The target is a DNA-binding transcriptional regulator of the FrmR family. Its site is mostly helical, with exposed hydrophobic side chains interspersed with charged ones. Every structure here is computed, and every outcome is inferred from those models rather than measured.

Target sequence: MSETQIPLTPARQKSLTRLKRVEGQVRGIGRMLEEDRYCIDVLTQLSAVKSALAAVEGEILRDHAGHCVAHAIESGDTDAQRAKMDELIGLLAKHYRL

Starting binder, an 87-residue minibinder with three helices: MSEKKFERFQKKFKKDAEKAIEEGDKEALIDAMLEFLKDIILELKKEKEEAEEEGGSEEEIEKLKEQIKFFLDHLRDVIVYRIQNFQ

Each variant makes changes to the reference, the best binder so far.

## Variant 1

Phe6, in the binder's first helix, rests against target Leu92, Ala93 and Tyr96. What does F6V do?

Result: It scores below the reference, and no reliable binding mode emerges. Valine is probably too short to cover this hydrophobic patch.

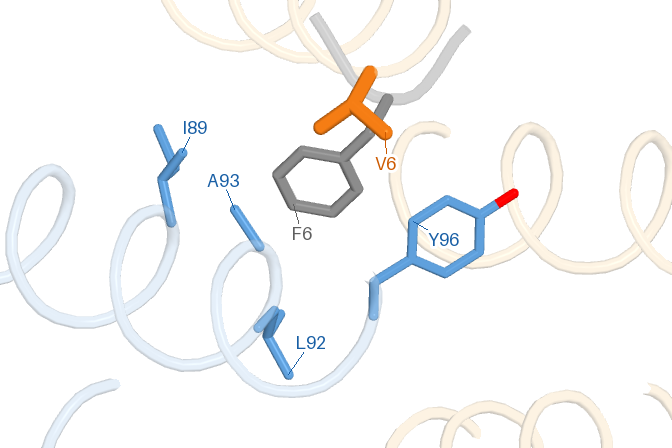
F6V near target Ile89, Leu92, Ala93 and Tyr96, with the old side chain gray, the new one orange and target residues blue. Throughout, dashed lines are the polar contacts of just the one model drawn; only those that persist from model to model count as bonds in the text.

## Variant 2

Neither Glu66 nor Asn85, in the binder's third helix, contacts the target consistently. How does E66I/N85R fare?

Result: The pair is computed to be favorable and becomes the reference. Arg85 lies against target Glu74 and forms a salt bridge, while Ile66 makes no lasting contact. The charge pair is a plausible cause, though neither change is tested alone.

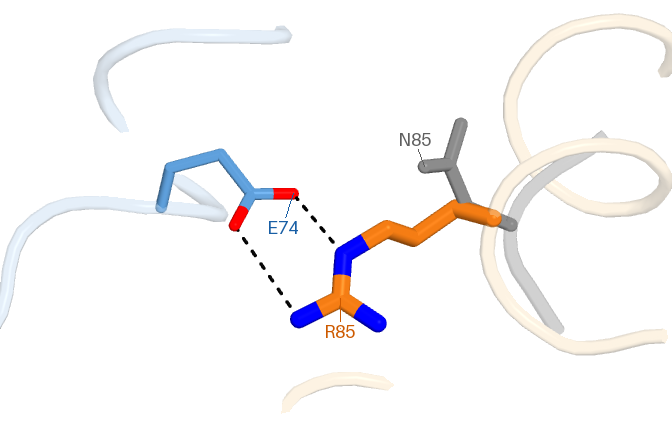
N85R beside target Glu74.

## Variant 3

Lys26 and Ile30, in the binder's second helix, both touch target Ile73. What follows from K26N/I30A?

Result: The variant scores far below the reference, with its placement uncertain. Shortening both side chains may uncover Ile73, but their effects cannot be separated here.

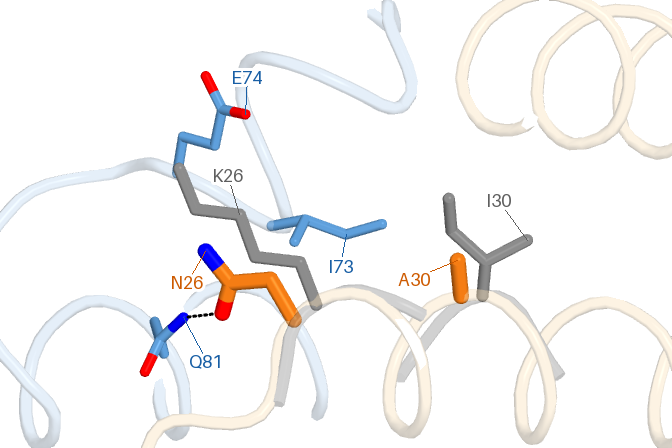
K26N/I30A with target Ile73, Glu74 and Gln81.

## Variant 4

Binder Lys26 touches target Ile73, and Phe70, in the third helix, meets target Gly58, Leu61, Arg62, Leu92 and His95. What about K26Y/F70L?

Result: This is predicted to be very harmful, leaving no dependable model of the complex. A rigid ring may fit poorly at position 26, although either change could be responsible.

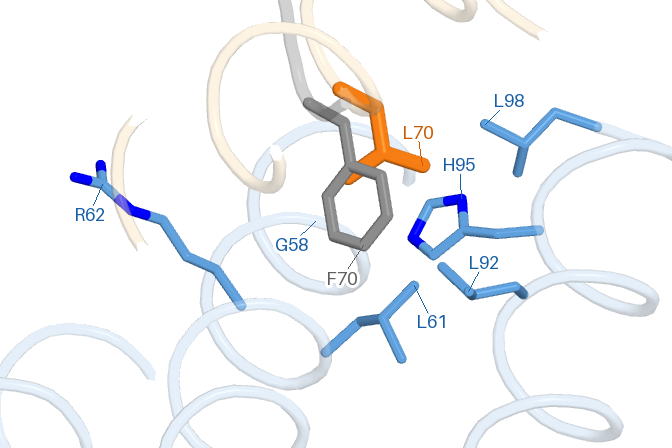
F70L among target Gly58, Leu61, Arg62, Leu92, His95 and Leu98.

## Variant 5

Binder Leu44, in the second helix, has no consistent target contact, while Phe71, in the third, lies against target Leu92 and Tyr96. How does L44M/F71Y compare?

Result: It is computed to be strongly unfavorable and has no clear docking position. Burying tyrosine's hydroxyl could be costly, or methionine could disturb the binder's own packing.

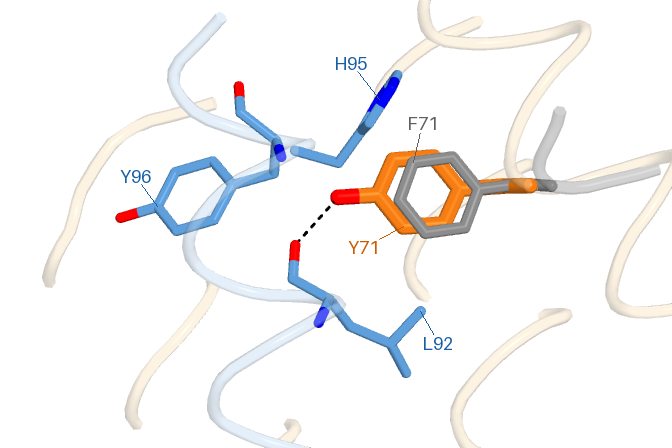
F71Y near target Leu92, His95 and Tyr96.

## Variant 6

Phe13, in the binder's first helix, covers target Met85 and Ile89, and Lys26 touches target Ile73. What is expected of F13H/K26R?

Result: The score falls far below the reference, and the arrangement is unreliable. Polar histidine probably suits the hydrophobic patch poorly, though arginine may contribute.

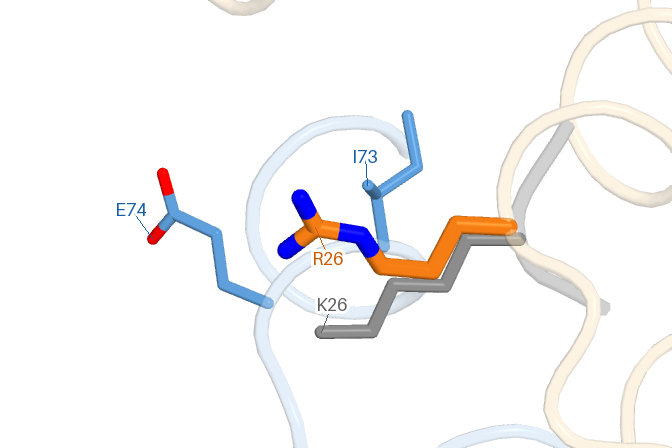
K26R beside target Ile73 and Glu74.

## Variant 7

Binder Ala17, in the first helix, touches target Met85, and Leu29, in the second, touches target Ile73. What does A17R/L29V do?

Result: Together they are predicted to be very harmful, with no trustworthy binding mode. Arginine may crowd a tight space, and valine may fall short of Ile73.

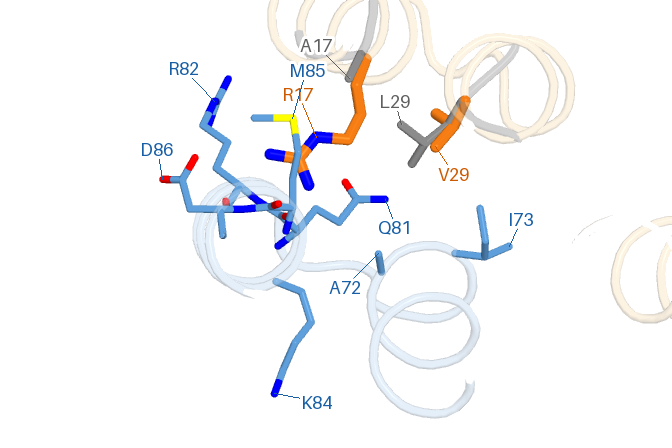
A17R/L29V overlaid on the reference pose, near target Ala72, Ile73, Gln81, Arg82 and Met85.

## Variant 8

Ile21, in the binder's first helix, nestles against target Thr78, Gln81 and Arg82. How does I21A fare?

Result: This single change scores far below the reference and leaves the docking uncertain. Isoleucine likely packs against the carbon portions of these polar residues, which alanine cannot reach.

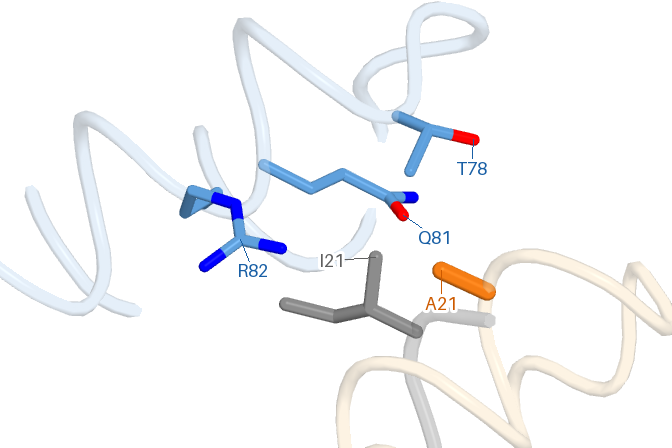
I21A with target Thr78, Gln81 and Arg82.

## Variant 9

Binder Lys26 touches target Ile73, and His74, in the third helix, touches target Ala65. What follows from K26N/H74L?

Result: The pair is predicted to be helpful and becomes the reference. Asn26 stays against Ile73 and hydrogen-bonds to its backbone and to target Gln81. Leu74 keeps the Ala65 contact, while binder Arg85 loses its packing on target Glu74.

The hydrogen bonds, leucine's nonpolar character or both could explain the gain. I30A now looks the likelier problem in variant 3, unless Leu74 compensates for Asn26.

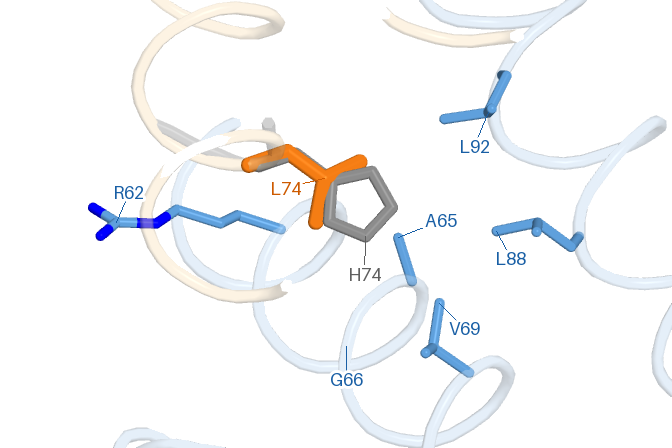
H74L among target Arg62, Ala65, Gly66, Val69, Leu88 and Leu92.

## Variant 10

Glu18, in the binder's first helix, packs and forms a salt bridge with target Arg82. Gln67, in the third, hydrogen-bonds to the backbone of target Tyr96. What about E18D/Q67H?

Result: It scores about level with the reference, which stays. Asp18 keeps the salt bridge without the packing, and His67 lies against Tyr96 in place of the hydrogen bond. Retaining the charge pair may explain the tolerance.

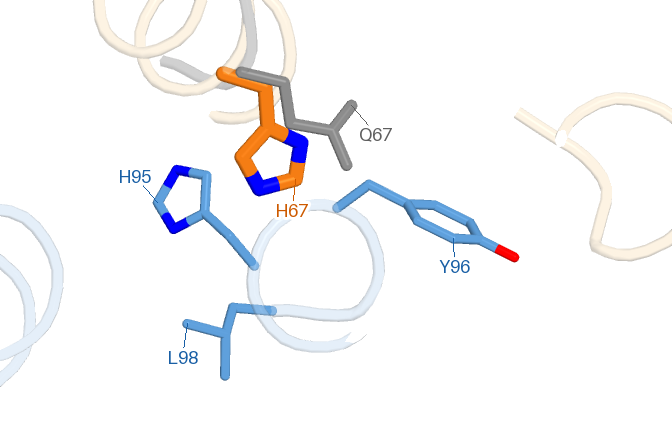
Q67H near target His95, Tyr96 and Leu98.

## Variant 11

Binder Glu18 pairs with target Arg82, and Ile30 touches target Ile73. How does E18R/I30E compare?

Result: It is computed to be strongly unfavorable, with no reliable placement. Either change could hurt: Arg18 would face a like charge, and Glu30 would put a charge against a hydrophobic side chain.

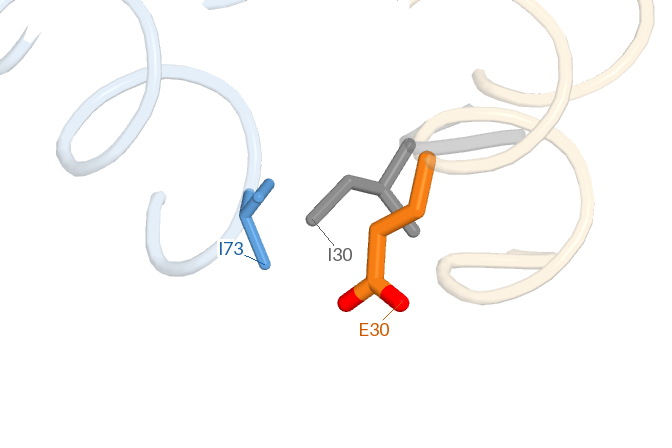
I30E beside target Ile73.

## Variant 12

Binder Phe70 now contacts target Leu61, Arg62, Leu92 and His95. What does F70T do?

Result: It scores above the reference and replaces it. Thr70 touches target Gly58 and His95. Binder Glu59 gains a salt bridge with target Lys50, and binder Ile66 reaches target Ser51 and Ala54. The smaller side chain may let the third helix settle closer along the target.

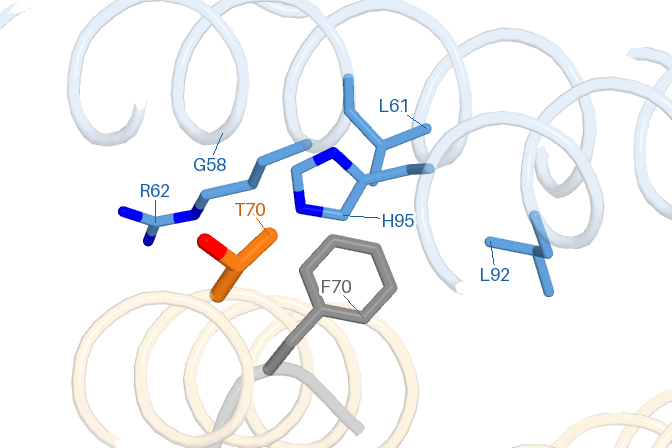
F70T among target Gly58, Leu61, Arg62, Leu92 and His95.

## Variant 13

Binder Leu34, in the second helix, has no regular target contact. Lys63, in the third, touches target Leu98 and hydrogen-bonds to its backbone. What is expected of L34I/K63L?

Result: The pair is computed to be favorable and is carried forward. Ile34 still makes no lasting contact, and Leu63 only grazes target Lys50, Ser51, Ala54 and Leu98. Binder Asn26 loses its packing on target Ile73, and binder Asp73 no longer sits near target Glu59. Less repulsion between those acids might help, but the contacts offer no clear explanation.

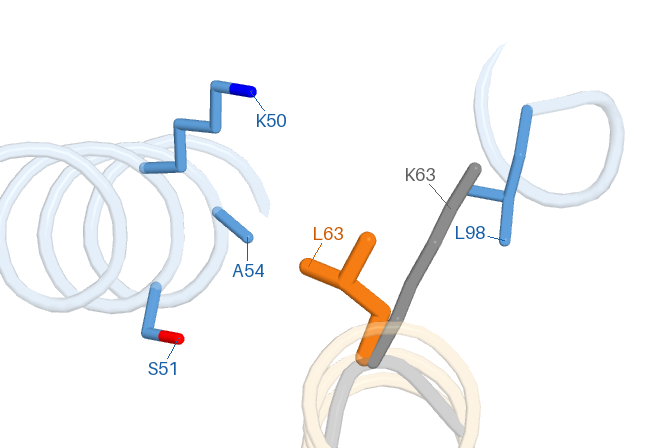
K63L near target Lys50, Ser51, Ala54 and Leu98.

## Variant 14

Met33, in the binder's second helix, touches target Val69. Tyr81, in the third, covers target Ala70 and Ile73 and hydrogen-bonds to target Glu74. How does M33V/Y81F fare?

Result: It is predicted to be harmless, with no clear gain, so the reference stays. Val33 touches target Val69 and Leu88, and Phe81 keeps the packing without the hydrogen bond. Binder Leu29 gains contact with target Met85 as Ala17 loses it. Hydrophobic coverage seems broadly preserved.

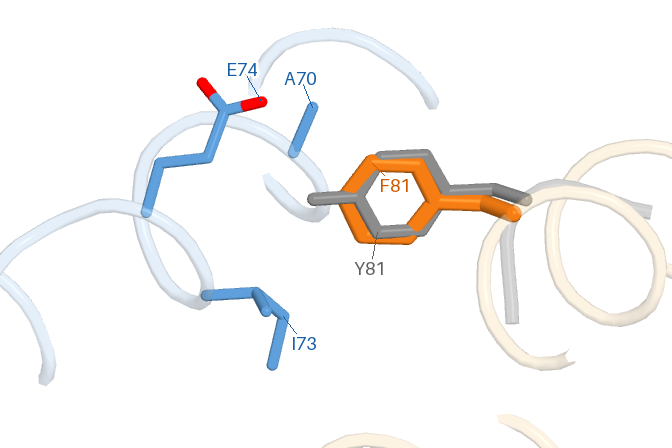
Y81F with target Ala70, Ile73 and Glu74.

## Variant 15

Binder Tyr81 has those same contacts with target Ala70, Ile73 and Glu74. What does Y81F do alone?

Result: The change is computed to be neutral and is not kept. Phe81 rests against all three residues, suggesting that the hydroxyl adds little to what the ring provides.

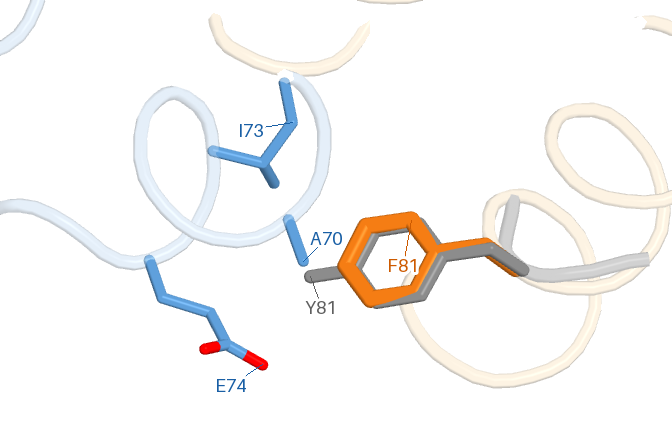
Y81F beside target Ala70, Ile73 and Glu74.

## Variant 16

Phe36, in the binder's second helix, touches target Leu92, and binder Thr70 touches target Gly58. What follows from F36Y/T70L?

Result: The variant scores below the reference and is dropped. Tyr36 keeps Leu92 and hydrogen-bonds to target Tyr96, which binder Ile40 now also touches. Leu70 meets target Gly58, Arg62 and His95. However, binder Phe6 loses target Leu92 and Ala93, and binder Ile30 loses target Val69. Extra bulk at either changed position may shift the binder away from these contacts.

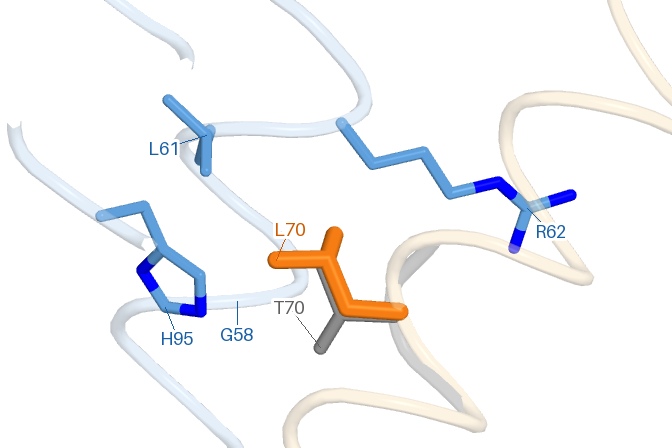
T70L among target Gly58, Leu61, Arg62 and His95.

## What the target wants

The best design is variant 13, which carries K26N/L34I/K63L/E66I/F70T/H74L/N85R. It scores far above the start, and its interface is predicted with confidence.

Final sequence: MSEKKFERFQKKFKKDAEKAIEEGDNEALIDAMIEFLKDIILELKKEKEEAEEEGGSEEEIELLKIQIKTFLDLLRDVIVYRIQRFQ

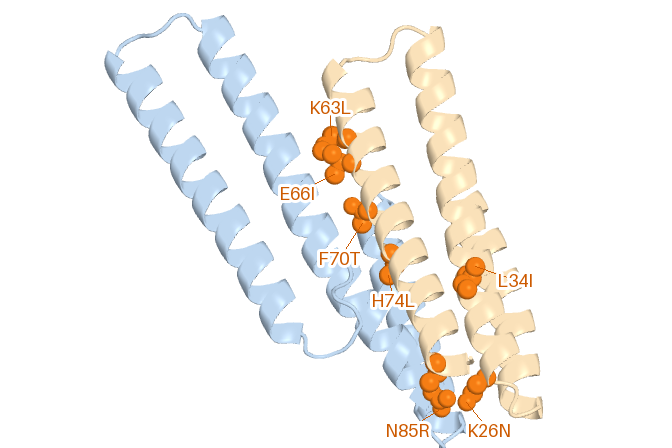
The final complex, with the target pale blue, the binder pale orange and side chains differing from the start as orange spheres.

The predictions favor hydrophobic coverage of the target's helices. The clearest cases are binder Phe6, over target Leu92, Ala93 and Tyr96, and binder Ile21, against target Thr78, Gln81 and Arg82. Paired changes less firmly support binder Phe13 and a small residue at 17 over target Met85, Leu29 and Ile30 around target Ile73, and Phe36 and Phe71 on target Leu92. Binder position 81 accepts either tyrosine or phenylalanine, while position 70, facing target Gly58, does better with small threonine than with phenylalanine.

Around this packing, the favored design matches charges: binder Glu18 with target Arg82, binder Glu59 with target Lys50, binder Asp73 and Asp77 with target Arg62, and binder Arg85 with target Glu74. Binder Asn26 adds hydrogen bonds beside the hydrophobic surface.

The models argue against shrinking binder positions 6 or 21 and against a large ring at 70. More tentatively, they discourage polar or charged groups on the hydrophobic patches and a positive charge facing target Arg82.